# Nanobody design against Alkalispirochaeta ferredoxin:thioredoxin reductase

The starting design was a 113-residue nanobody (VHH) modelled against ferredoxin:thioredoxin reductase from Alkalispirochaeta, whose sequence here may be just one domain. All structures and binding effects below were predicted by computation, not measured.

Target sequence: MKKRSLEETRRFIEQAARHYGWVPVQDQEFHDQIARGLTENVNRYGYYLCPCRDGEGLRQEDRDIICPCRYAAPDIDDHGQCFCGLFLSPGKAREGSPVSQIPERRPQNY

Starting nanobody: EVQLVESGGGVVQPGGSLRLSCVASRIDLSIFRTAWYRQTPGNQRDWLATINIRGFTNYADSVKGRFTVSRDNAKNTVYLQMNSLRPEDTALYYCRDSSRPYWGQGTLVTVSS

Predicted structure:
Amino acid sequence: MKKRSLEETRRFIEQAARHYGWVPVQDQEFHDQIARGLTENVNRYGYYLCPCRDGEGLRQEDRDIICPCRYAAPDIDDHGQCFCGLFLSPGKAREGSPVSQIPERRPQNY
Amino acid sequence: EVQLVESGGGVVQPGGSLRLSCVASRIDLSIFRTAWYRQTPGNQRDWLATINIRGFTNYADSVKGRFTVSRDNAKNTVYLQMNSLRPEDTALYYCRDSSRPYWGQGTLVTVSS
Repeated sequence: MKKRSLEETRRFIEQAARHYGWVPVQDQEFHDQIARGLTENVNRYGYYLCPCRDGEGLRQEDRDIICPCRYAAPDIDDHGQCFCGLFLSPGKAREGSPVSQIPERRPQNY
Repeated sequence: EVQLVESGGGVVQPGGSLRLSCVASRIDLSIFRTAWYRQTPGNQRDWLATINIRGFTNYADSVKGRFTVSRDNAKNTVYLQMNSLRPEDTALYYCRDSSRPYWGQGTLVTVSS
């Protein structure tokens, strides 16, 4: 598989945010940390596995936590941000408030 | 090859303290989630504590208030400070980062009088 660059990951983040009506986190250092984690994961596994959660390294087992994860939309609706803090609601982005810790929506044992 | 090495285990009396270390090579712990687990013979690994990319921490109820996870990015190391240890904390302790589904050998903690 051709190695994906950090810039390709940044474009992926922008395209995903645009598609869902979300805004990428504006803290550039944090955005870069998540983007680097996503880049390492796509090059290792072939998909953008969430760097903030423990995956199995198998696409079928990891489907719910491939970025944007299954939980992003309800978390953004409830808290203005997804669990990792990469994607924000437009309202939270306009406020400029920093990302915070939110409860984990993913079931622990599956 | 990515490798996480757990250390700092040992024998300690009830009420004692230990600090475990998780040292990584060939991976930057600051761009992944790191978590601590423990395992007793015949049981699944139990999650204990997590430190995420932003440095936010979470704890299992069984260790909240007694265990503290921290990260030193300059040393590429995650720590688990264990205070007020109890005999039921006796286990093999593992760290895991979110980039890999692999386990190291762990470090043994024995709490006994």

Residues are numbered sequentially along each chain, not by an antibody scheme. CDR1 lay along the target helix bearing Gln33, Arg36, Gly37 and Glu40 and reached the target loop from Pro51 to Glu56. CDR2 covered target Phe30, Ile34 and Val99 to Gln101, while CDR3 met the same Pro51 loop and target Arg44 and Tyr45. Each design added one mutation to the incumbent, the best design so far, and was compared with it.

## 1. Ile53Pro

Ile53Pro in CDR2 sent computed binding far down, and the starting design remained the incumbent. The isoleucine had nestled among target Phe30, Gln33, Ile34, Pro51 and Cys52, whereas the variant could not be placed reliably. Proline probably filled this largely hydrophobic patch poorly, or distorted the loop.

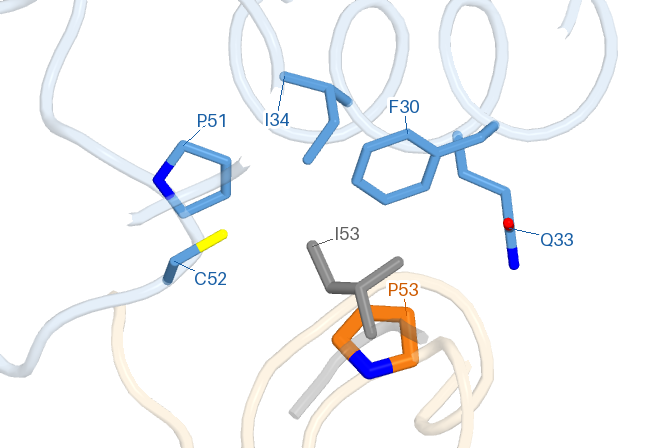
Ile53Pro overlaid on the earlier pose near target Phe30, Ile34 and Pro51, with the old side chain gray, the new one orange and target residues blue. Only one of the repeated predictions is pictured each time, with dashes for its possible hydrogen bonds; the text counts only contacts that most of the models share.

## 2. Arg33Lys

With Arg33Lys in CDR1, predicted affinity was higher, and this became the incumbent. Like arginine, lysine formed a salt bridge with target Asp54, rested against Cys52 and hydrogen-bonded to Pro51 backbone to backbone. Binder Ser98 lost touch with target Arg53. The slimmer cation may have fitted more easily, but the contacts did not explain the gain.

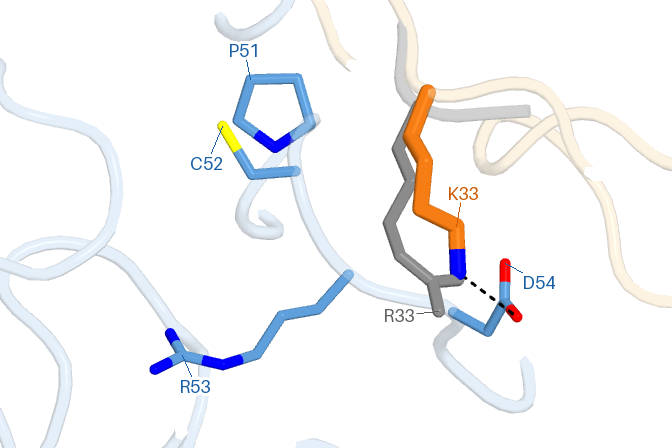
Arg33Lys beside target Pro51, Cys52, Arg53 and Asp54.

## 3. Arg54Ala

Computed binding went up with Arg54Ala in CDR2, which joined Lys33 in the incumbent. Alanine kept the contact with target Phe30 but gave up a salt bridge to target Asp27. An exposed salt bridge may not have repaid the cost of desolvating and immobilizing a long side chain.

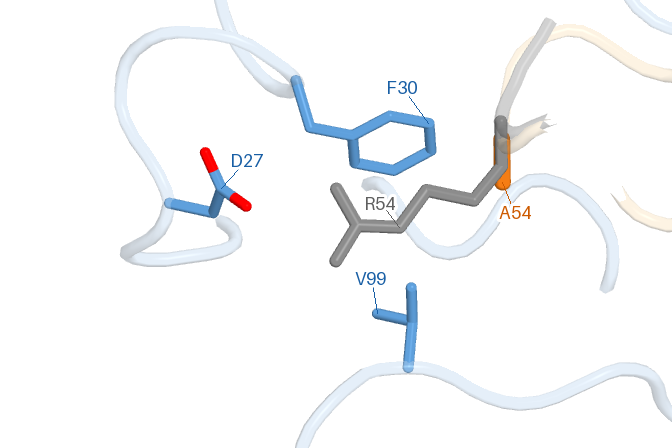
Arg54Ala with target Asp27, Phe30 and Val99.

## 4. Arg100Pro

Arg100Pro in CDR3 gave a far lower predicted affinity and was discarded. Arginine had leaned against target Arg44 despite their like charges. Proline removed that pairing and touched target Arg44 and Tyr45, while binder Trp47 gained contact with target Tyr110. These contacts did not account for the drop, which may have reflected proline's constraint on the backbone.

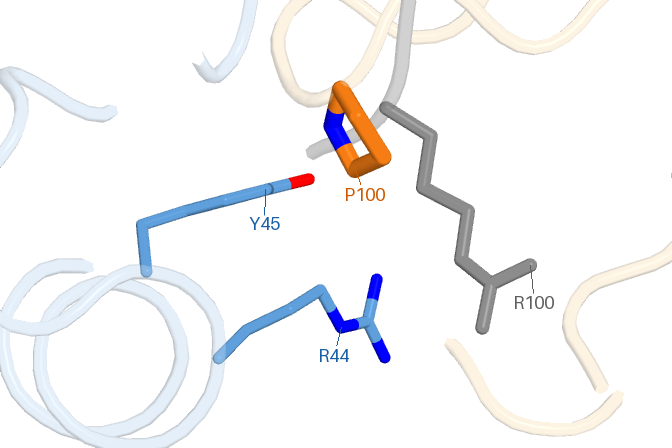
Arg100Pro near target Arg44 and Tyr45.

## 5. Asp97Ala

Computed binding went down with Asp97Ala in CDR3, so it was dropped. The aspartate had only grazed target Asp54, and alanine made no lasting contact. Binder Ser99 gained a hydrogen bond to the target Arg53 backbone, but binder Phe32 and Pro101 lost target Asn41 and Glu56, respectively. Asp97 may have helped shape the loop.

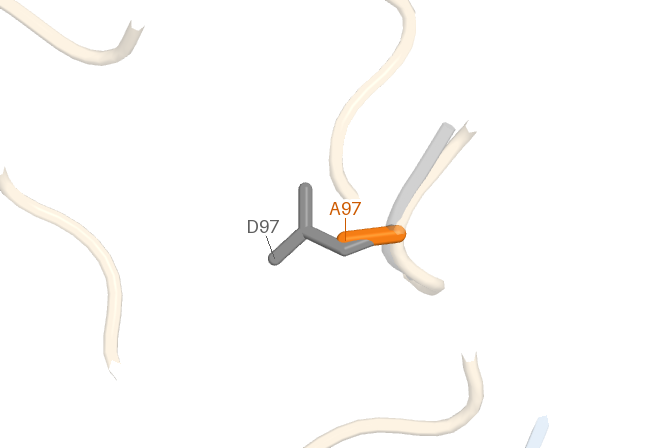
Asp97Ala, with no target residue close enough to draw.

## 6. Phe56Ile

Predicted affinity was lower for Phe56Ile in CDR2, and phenylalanine stayed. Both side chains lay against target Ser100 and Gln101, so the contacts offered no clear cause. A flat ring may have covered this loop better than a branched chain.

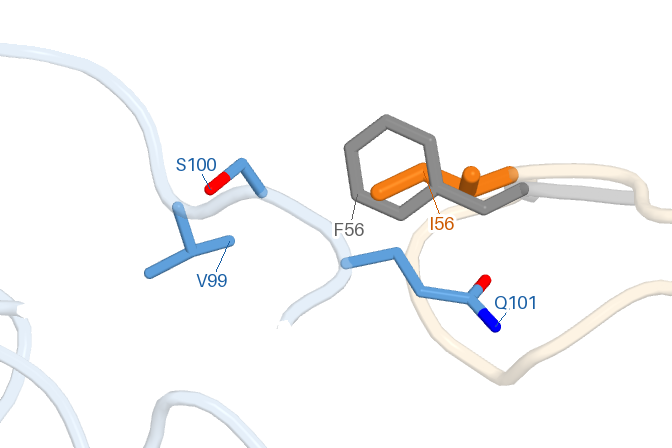
Phe56Ile against target Val99, Ser100 and Gln101.

## 7. Asn52Gln

Asn52Gln in CDR2 raised computed binding and entered the incumbent alongside Lys33 and Ala54. Asparagine had merely brushed target Gln101. Glutamine settled against target Cys52 and hydrogen-bonded to its backbone, suggesting that one extra methylene brought the amide within reach of a partner.

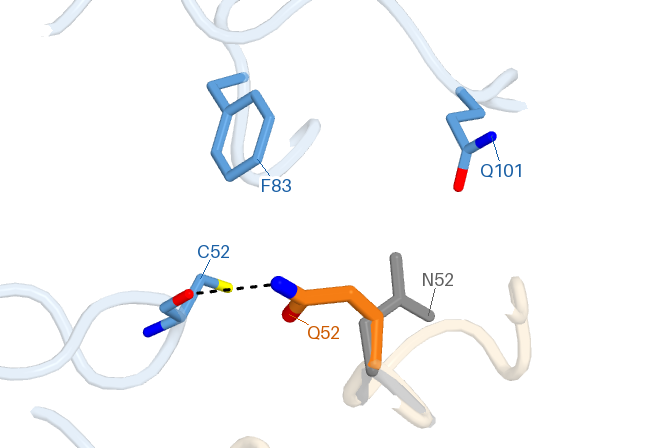
Asn52Gln among target Cys52, Phe83 and Gln101.

## 8. Phe32Leu

Phe32Leu in CDR1 lowered predicted affinity and was not kept. The ring had spanned target Gly37, Glu40 and Pro51, while leucine held only Pro51. Binder Lys33, Tyr37 and Ser98 gained contacts along target Arg53 to Gly55, but binder Ser99 and Arg100 let go of target Tyr45 and Arg44. This wider rearrangement may have mattered more than the missing ring.

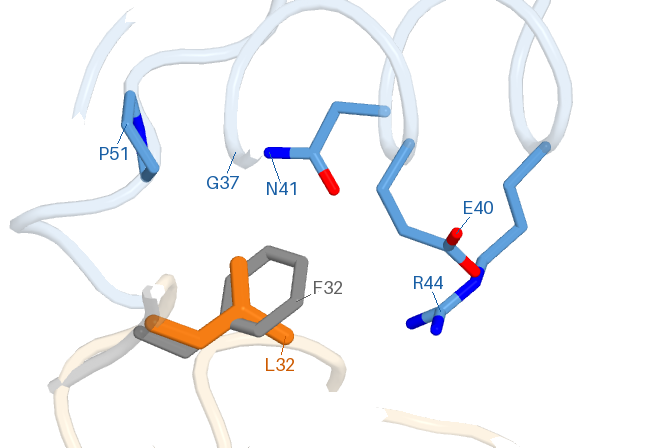
Phe32Leu near target Gly37, Glu40 and Pro51.

## 9. Arg100Val

Arg100Val left computed binding about level, and the incumbent stood. Valine left target Arg44 and only skimmed Tyr45, while binder Gln52 lost its packing against target Cys52. Any relief of charge repulsion may have been offset by lost contact.

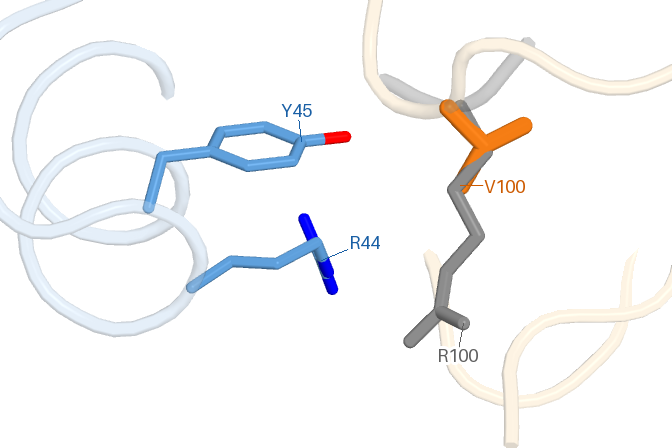
Arg100Val beside target Arg44 and Tyr45.

## 10. Arg100Tyr

Predicted affinity was essentially unchanged with Arg100Tyr, which was not adopted. Tyrosine also traded target Arg44 for a glancing contact with Tyr45. Binder Tyr37 gained a hydrogen bond to target Asp54, and binder Arg96 engaged target Gly55 and Glu56, without net benefit. The tolerance of valine and tyrosine suggested that proline's penalty came from its backbone.

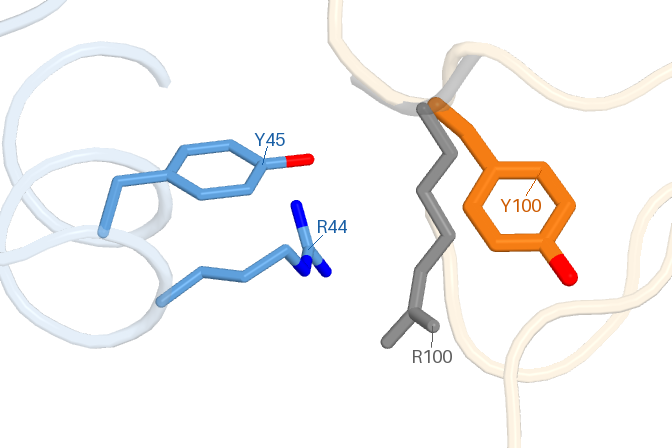
Arg100Tyr beside target Arg44 and Tyr45.

## 11. Asp28Asn

Asp28Asn in CDR1 made little difference to computed binding, so aspartate remained. The neutral amide lost the salt bridge to target Arg36 and found no regular partner. That ion pair apparently contributed little, perhaps because water competed for it.

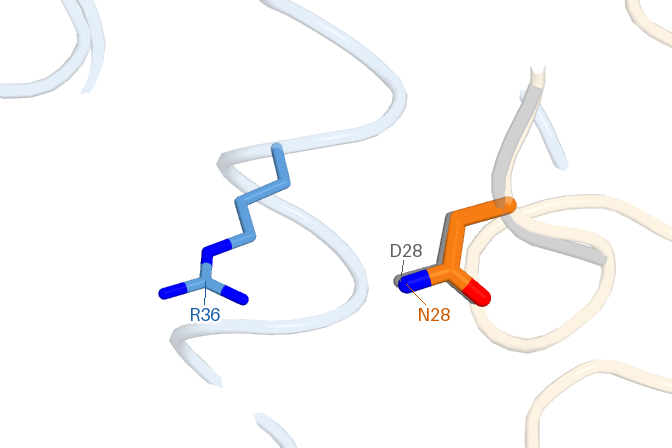
Asp28Asn near target Arg36.

## 12. Phe32Val

Phe32Val matched the incumbent in predicted affinity without replacing it. Valine lost target Gly37 and Glu40 and scarcely reached Pro51. However, target Arg44 gained a salt bridge from binder Glu1 and a hydrogen bond from the binder Ser99 backbone. These may have compensated, and the contrast with leucine argued against a simple size rule.

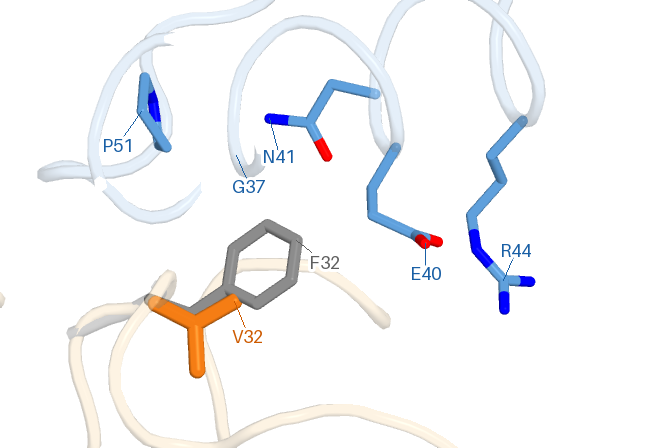
Phe32Val near target Gly37, Glu40, Arg44 and Pro51.

## 13. Ile31Asp

Computed binding held steady with Ile31Asp in CDR1, and isoleucine was retained. Aspartate kept contact with target Gln33 and Arg36, lost Gly37 and formed a salt bridge with Arg36. Binder Asp28 lost its own bridge to that arginine, so the ion pair seemed simply to have moved.

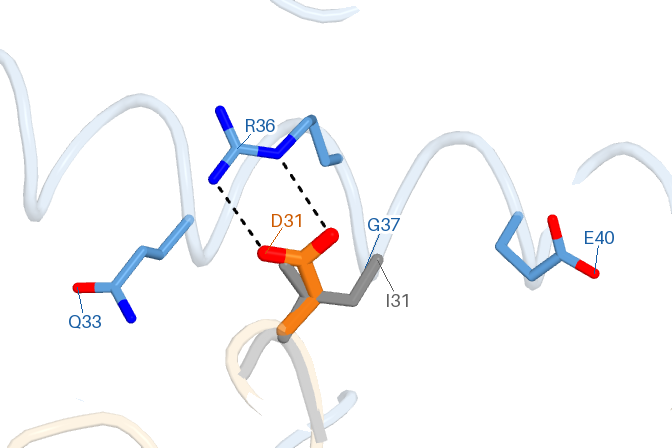
Ile31Asp along target Gln33, Arg36, Gly37 and Glu40.

## 14. Ile27Ala

Ile27Ala in CDR1 had no clear effect on predicted affinity and was set aside. Neither side chain held the target consistently, which probably explained the tolerance. Binder Ile31 and Tyr37 gained contacts with target Glu40 and Asp54, while binder Arg100 stopped leaning on target Arg44.

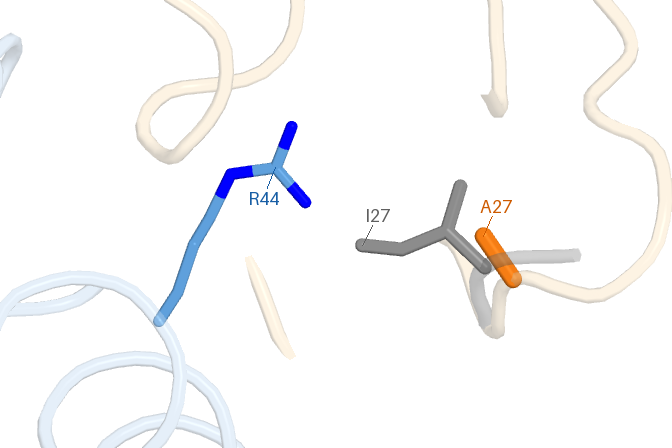
Ile27Ala with target Arg44.

## 15. Ser30Arg

With Ser30Arg in CDR1, computed binding stayed much the same, as did the incumbent. The hydrogen bond to target Gln33 survived, plausibly because it used the binder's backbone. The new positive charge sat near target Arg36 without evident net cost, and the binder Ser99 backbone gained a hydrogen bond to target Arg44.

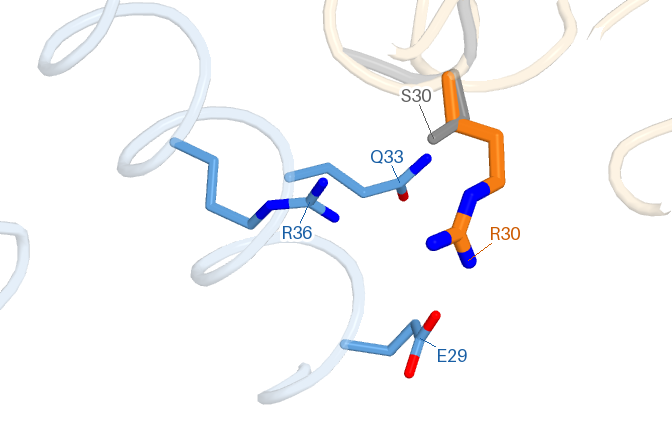
Ser30Arg near target Glu29, Gln33 and Arg36.

## 16. Ser99Trp

Predicted affinity fell with Ser99Trp in CDR3, and serine was kept. Tryptophan preserved the backbone hydrogen bond to target Tyr45 and added contact with target Glu40 and Arg44. The bulky ring may have crowded these charged residues or shielded them from water.

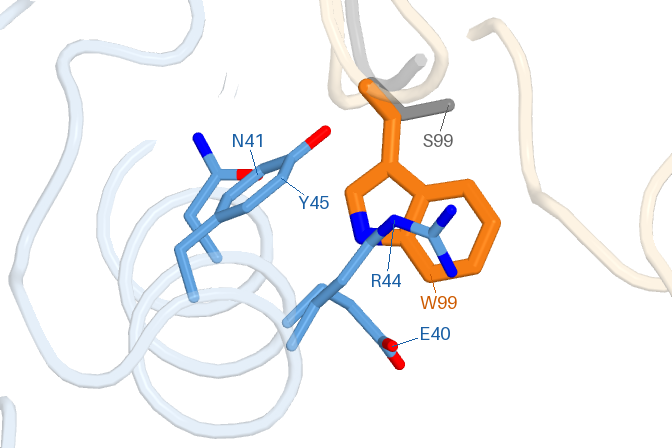
Ser99Trp among target Glu40, Asn41, Arg44 and Tyr45.

## The best design

The best design was design 7, carrying Arg33Lys, Arg54Ala and Asn52Gln. Its predicted affinity was far higher than the starting nanobody's, and its interface was modelled with confidence.

Final nanobody: EVQLVESGGGVVQPGGSLRLSCVASRIDLSIFKTAWYRQTPGNQRDWLATIQIAGFTNYADSVKGRFTVSRDNAKNTVYLQMNSLRPEDTALYYCRDSSRPYWGQGTLVTVSS

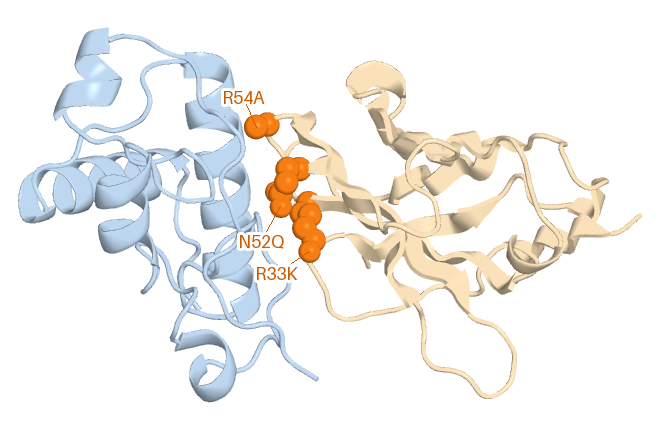
The final complex, with the target pale blue, the binder pale orange and the mutated side chains as orange spheres.

## What the target wants

The predictions favored a binder anchored around target Pro51 to Asp54. Binder Lys33 supplied a positive charge for Asp54, Gln52 an amide long enough to reach the Cys52 backbone, and Ile53 a hydrophobic side chain for the patch by target Phe30 and Ile34. In the binder, alanine was preferred to arginine at 54, an aromatic ring to isoleucine at 56, and small serine to tryptophan at 99. Binder Asp97 was worth keeping despite its minimal contact.

Binder positions 27, 28, 30 and 31 tolerated the mutations tried, as did 32 with valine and 100 with valine or tyrosine. The predictions argued most strongly against proline at 53 or 100, and also against leucine at 32. Extra contacts and peripheral salt bridges did not reliably raise computed binding.